The target was a carrier domain-containing protein from Actinomycetes, possibly a single domain of a larger chain. Its site was a mostly helical surface, with hydrophobic side chains bordered by acidic and other polar ones.

Target sequence: MMSAQSPEAIIQAHWCDVLGVEEALPEDGFFELGGHSLLAIELLERIESELGIEIPADVLFVEGTLSAVLNAAGKAMAQ

The starting minibinder, 76 residues long, faced the site with its second and third helices: PSEEERIREEGEEIEEKGEEKIDEGESLEDVIEVVYRAFRDLPKEVGEENKRILAIIFSDVIETVKEYFRRKEEEQ

In silico complex, binder last:
Amino acid sequence: MMSAQSPEAIIQAHWCDVLGVEEALPEDGFFELGGHSLLAIELLERIESELGIEIPADVLFVEGTLSAVLNAAGKAMAQ
Amino acid sequence: PSEEERIREEGEEIEEKGEEKIDEGESLEDVIEVVYRAFRDLPKEVGEENKRILAIIFSDVIETVKEYFRRKEEEQ
């Protein structure tokens, strides 16, 4: 059995990797931590590719927090 | 037209799509999605350097849209 990471752990890993940070806290803001539009697209593409879901762009570009991304991913996966 | 002028015209198209959806009465979320897809779906022939330039315009459009809806909410 392959080790299965939770969707949350997968997203946190991509968030950290894209932003170059060591930890991901729910209240962290993508753009406040130095993110920009190209990195935001990269993050969304990584998450969507690995989890097979689509996250609405406003989740990141308007709300912008890790918790918002995690919540949206959970909703998309419940479909 | 020069490469810089063509890039400016592409950036203006992104801006116009945002304004068009605002004029159509679309929600904040729907306007953001349209502008995002206009930028995301740029052909790969645009190139990395040009896409970085257009990303600045895209970011400005996103912030303008957010500010428009924030002010509209304050007026009501």

All structures and binding effects described here were computed, not measured. Each trial applied substitutions to the baseline, the best design up to that point.

Trial 1 introduced E33W+Y36F in binder helix 2. E33 had hydrogen-bonded to the backbone of target A57, and Y36 had rested against target L44, A57 and F61. Compared with the baseline, the variant's predicted binding was judged far worse. No reliable pose emerged. Tryptophan may have been too bulky for a close backbone contact, but the two substitutions were not separated.

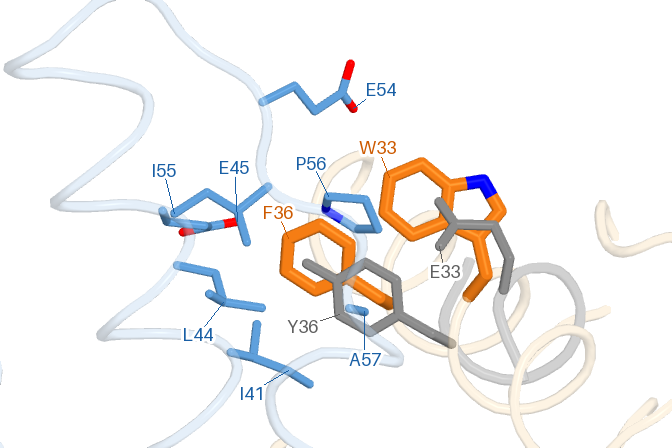
E33W+Y36F near target L44, P56 and A57, with old side chains gray, new ones orange and target residues blue. Only one of the repeated predictions is pictured each time, with dashes for its possible hydrogen bonds; the discussion ignores those that don't recur across predictions.

Trial 2 made I32H+Y36M. Binder I32 had lain against target A57, D58 and V62, next to the patch covered by Y36. The pair pushed predicted binding sharply downward, and the complex could not be modelled with confidence. A polar ring and a flexible chain probably covered this hydrophobic surface poorly.

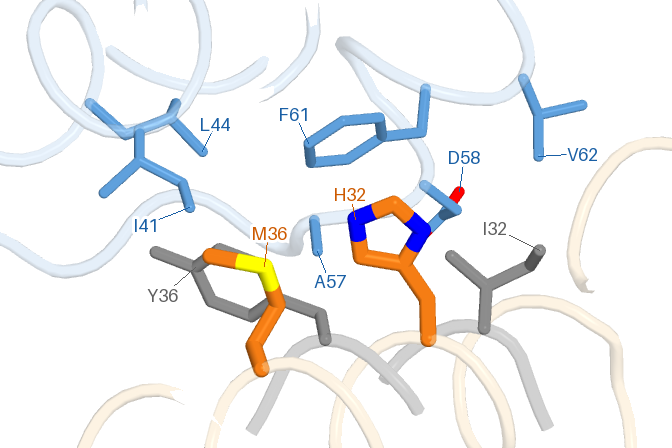
I32H+Y36M overlaid on the earlier pose, near target L44, A57, D58, F61 and V62.

Trial 3 tested E33N, at the binder's hydrogen bond to the target A57 backbone. The affinity prediction showed a large improvement over the baseline. N33 kept that bond and added bonds to the backbone and side chain of target D58. Binder K51 also gained a salt bridge to target E45, while I32 left V62. A neutral amide that can donate hydrogen bonds likely suited this acidic edge better than a carboxylate. E33N was carried forward.

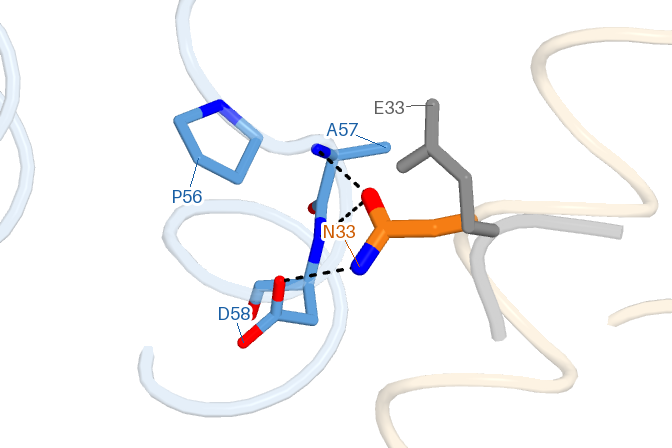
E33N beside target P56, A57 and D58.

Trial 4 combined E29R+F39L in helix 2, where E29 had touched target D58 and F39 had touched target I41. Relative to the baseline, the modelled interaction became much weaker. R29 formed salt bridges with target D58 and E63, but L39 had no lasting contact, and binder K66 lost its bond to the target F61 backbone. Exposed charge pairs may have been poor compensation for those losses.

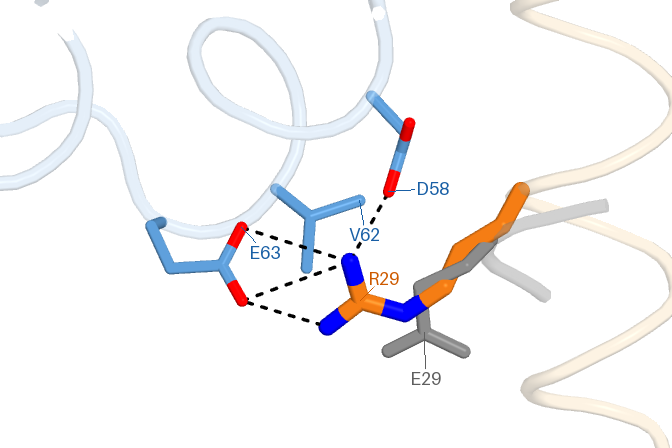
E29R beside target D58, V62 and E63.

Trial 5 made L28F+K66N. L28, in helix 2, had met target V62, and K66, in helix 3, had bonded to the target F61 backbone. Predicted binding was judged far worse than the baseline's. F28 still met V62, but N66 lost contact, and binder S59 lost its hydrogen bond to target S37. Asparagine was probably too short to replace lysine, though the larger ring at 28 may have contributed.

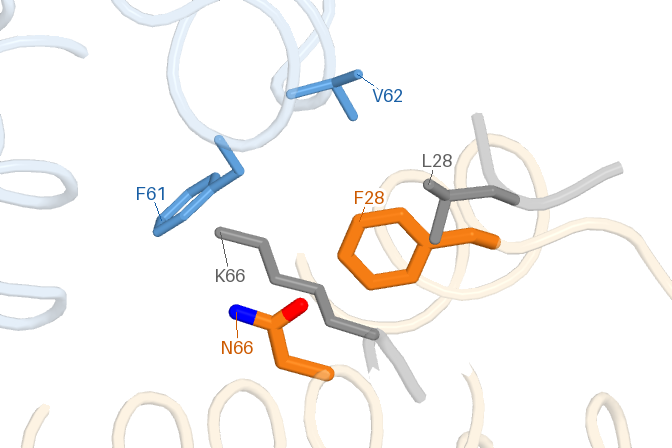
L28F+K66N beside target F61 and V62.

Trial 6 tested I32R, replacing a side chain now nestled against target A57, D58 and F61. It drove predicted binding steeply down and left no dependable pose. Despite the nearby acid, this position appeared to need compact hydrophobic packing, consistent with the histidine variant in trial 2.

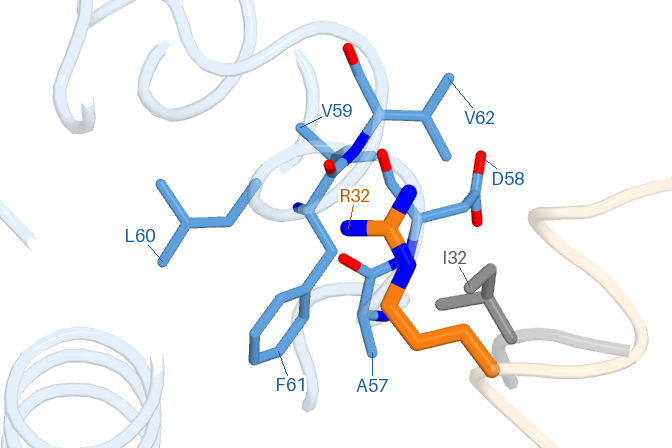
I32R overlaid on the earlier pose, near target A57, D58, F61 and V62.

Trial 7 paired Y36F+E75A. Y36 had been touching target L44 and A57, while E75, late in helix 3, had no regular target contact. Predicted affinity improved over the baseline. F36 reached target I41, L44, A57 and F61, and binder F39 gained contacts with S37 and L38, although N33 lost its bond to the D58 backbone. Removing the hydroxyl plausibly let the ring settle into the hydrophobic patch, which would point to E33W as the problem in trial 1. A75 stayed off the interface, but its share was not isolated. Both substitutions were kept.

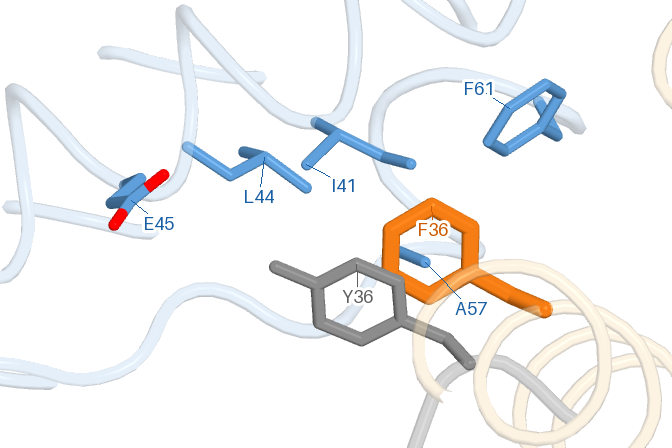
Y36F among target I41, L44, A57 and F61.

Trial 8 introduced K51Y+K66D in helix 3. K51 had leaned on target L38, and K66 had bonded to the target F61 backbone. The modelled interaction was much weaker than the baseline's. Y51 made no persistent contact and D66 only grazed F61. Aspartate cannot donate lysine's hydrogen bond, a loss shared with trial 5, although K66 was never changed alone.

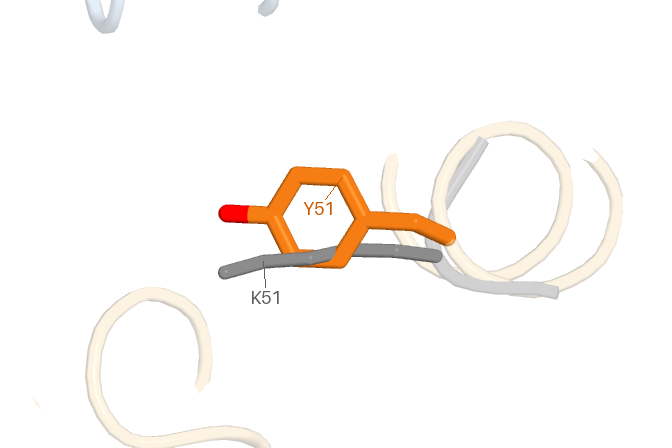
K51Y with the old binder overlaid on the new pose, and no target residue close enough to draw.

Trial 9 tested E29A, removing a binder carboxylate that touched the like-charged target D58. Predicted binding was judged about equal to the baseline's. A29 still touched D58, so the repulsion had apparently cost little. The baseline retained E29.

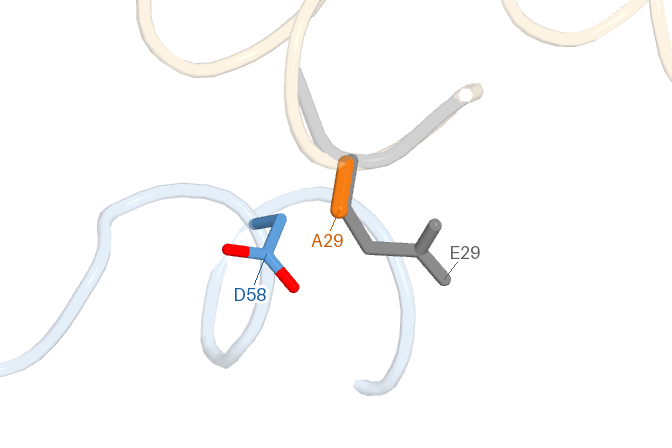
E29A beside target D58.

Trial 10 made A55L+I62L in helix 3. A55 had only brushed target S37, and I62 had sat against target F61. Together they sent predicted binding far lower. L55 met target L38 and L62 still met F61, so the contacts did not explain the drop. Extra bulk at 55 or altered branching at 62 may have disturbed a close fit.

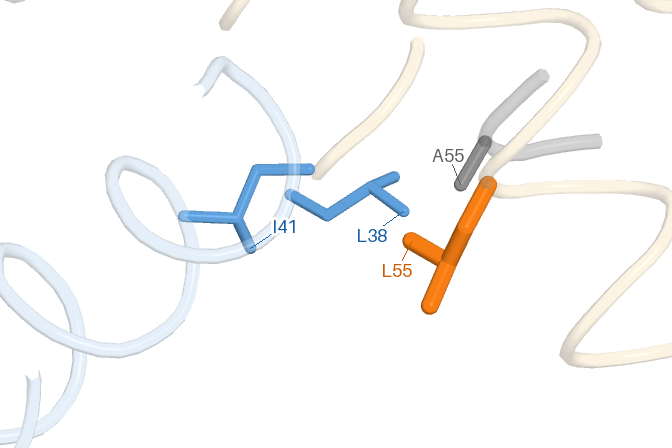
A55L near target L38 and I41, with the old binder overlaid on the new pose.

Trial 11 combined N33A+I62V. N33 had hydrogen-bonded to target D58 and the A57 backbone, and I62 had contacted target F61. The affinity prediction showed a large decline from the baseline. A33 lost the bonds and V62 of the binder scarcely reached F61. Both side chains were probably too small, and either could have driven the result.

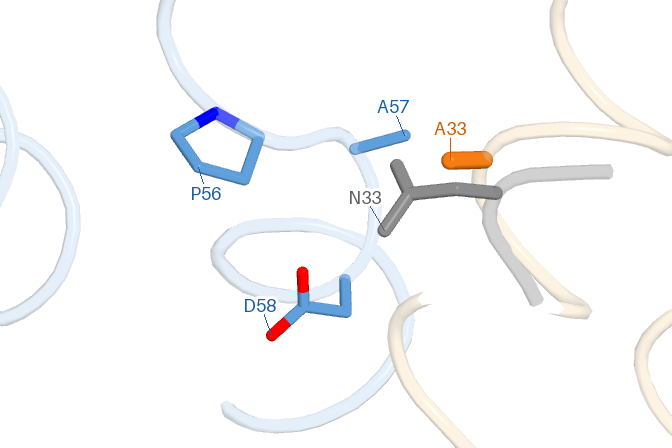
N33A beside target P56, A57 and D58.

Trial 12 introduced R52M+S59D in helix 3. R52 had just skimmed target L38, and S59 had hydrogen-bonded to target S37. Relative to the baseline, the modelled interaction grew stronger. D59 bonded to both the side chain and backbone of S37, while M52 lightly touched target H36. Binder P43 gained a contact with target L38 as F39 lost one. A carboxylate suits the free backbone NH groups at the start of a helix, making D59 the likelier contributor, though it was not tested alone. Both joined the baseline.

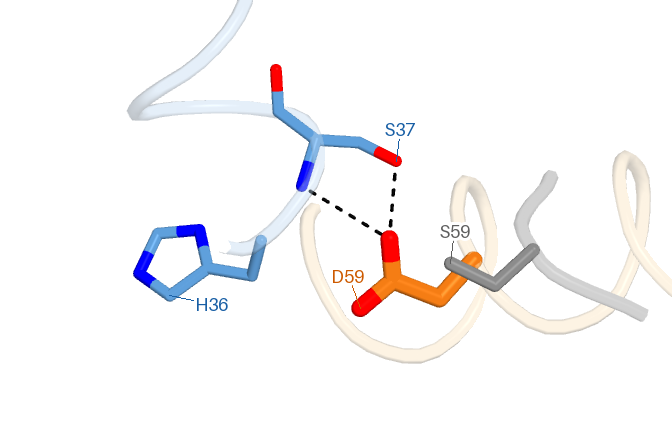
S59D beside target H36 and S37.

Trial 13 made R40F+F58P. R40, in helix 2, had marginal contacts with target I41, E45 and E54, while F58, in helix 3, had pressed against S37, I41 and F61. Predicted binding was judged far worse, with no trustworthy pose. Proline removed a central aromatic ring and probably disrupted the helix, which could have masked any effect of F40.

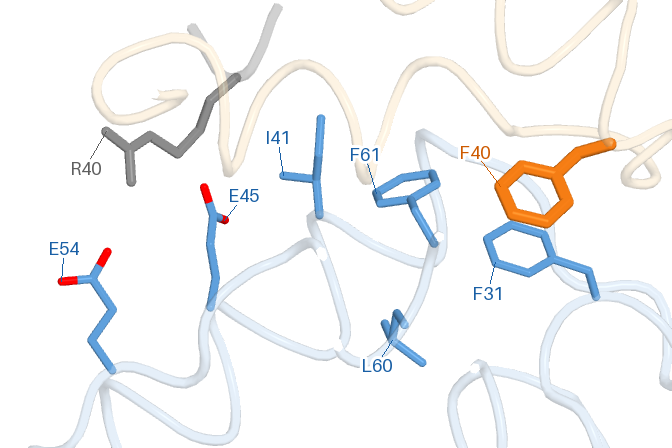
R40F overlaid on the earlier pose, near target I41, E45 and E54.

Trial 14 tested V35T, at a helix 2 position without sustained target contact. It pushed predicted binding strongly downward. T35 also stayed off the target, yet binder P43 left target L38 and D59 lost its bond to the S37 backbone. A hydroxyl in place of a methyl may have unsettled the binder's own packing and shifted its interface.

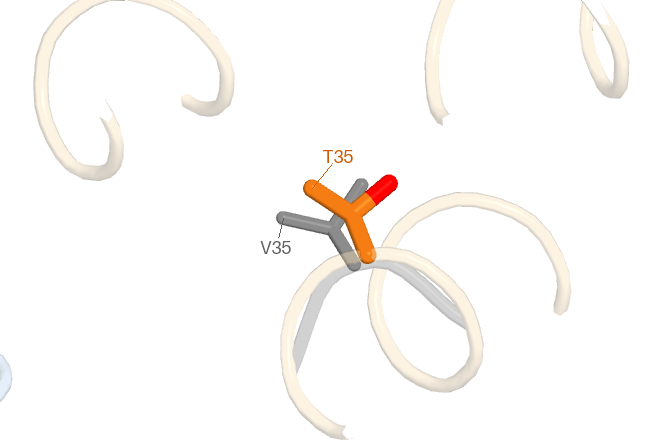
V35T, with no target residue close enough to draw.

Trial 15 paired R40K+I53L. R40 had been at the fringe of target I41, E45 and E54, and I53, in helix 3, had no stable target contact. Predicted affinity rose above the baseline's. K40 only brushed I41 and L53 remained away from the target, so the contacts offered no explanation. Leucine's greater helix preference was one possibility. Both were carried forward.

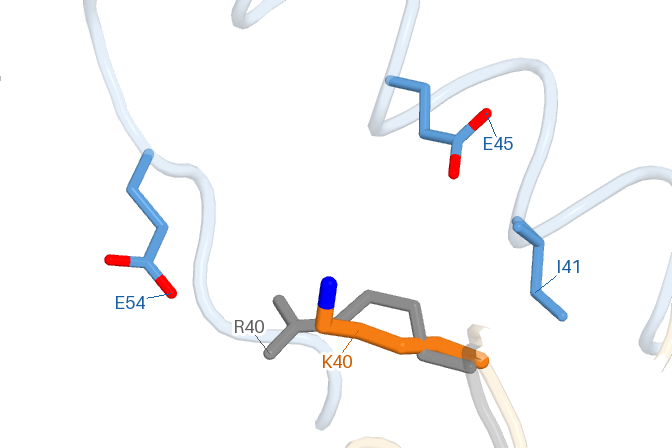
R40K near target I41, E45 and E54.

Trial 16 applied E29A to the updated baseline, where E29 touched target D58. The modelled interaction was neither appreciably stronger nor weaker. A29 kept the contact, again suggesting that the charge mattered little, and E29 stayed.

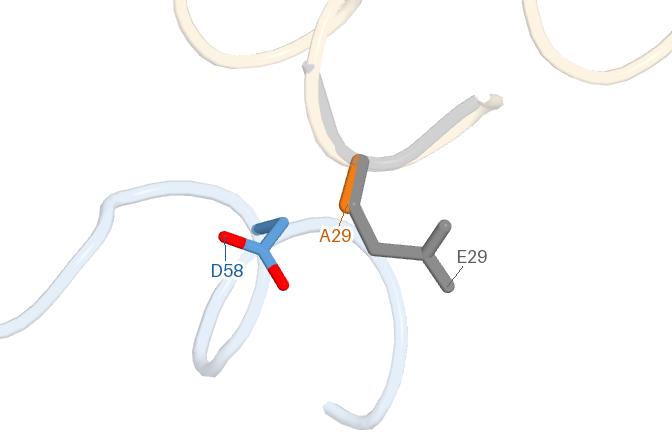
E29A next to target D58.

The best design was that of trial 15, carrying E33N+Y36F+R40K+R52M+I53L+S59D+E75A. Its interface was confidently modelled, and its predicted binding was far better than the start's.

Final sequence: PSEEERIREEGEEIEEKGEEKIDEGESLEDVINVVFRAFKDLPKEVGEENKMLLAIIFDDVIETVKEYFRRKEEAQ

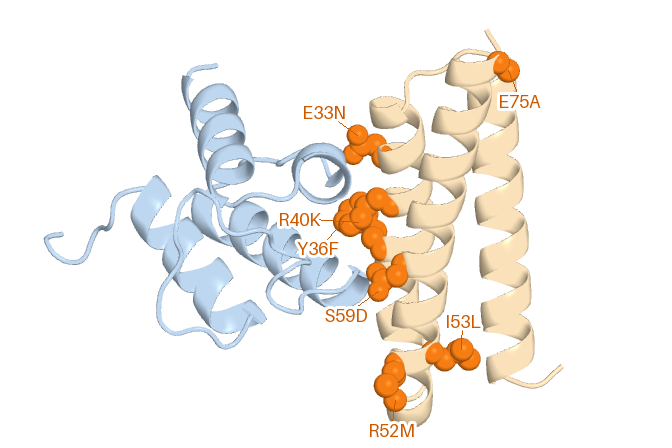
The final complex, with the target pale blue, the binder pale orange and side chains that differ from the start as orange spheres.

The predictions favored a hydrophobic center with well-placed hydrogen bonds around it. Binder I32, F36, F58 and I62 surrounded target F61, with the two aromatic rings also covering I41. At the margins, L28 met target V62, and P43, L54 and a small A55 met L38. The preferred polar groups were a neutral amide at 33 for target A57 and D58, a carboxylate at 59 for S37, and a long donor such as lysine at 66 for the F61 backbone. Only position 33 among these three was tested alone.

The predictions argued most directly against arginine at 32 and threonine at the supporting position 35. Paired substitutions also cautioned against tryptophan or alanine at 33, leucine at 39 or 55, proline at 58, reshaping I62 and shortening K66. Removing the charge at 29 made little difference, and adding salt bridges there did not rescue a variant that had lost contacts elsewhere.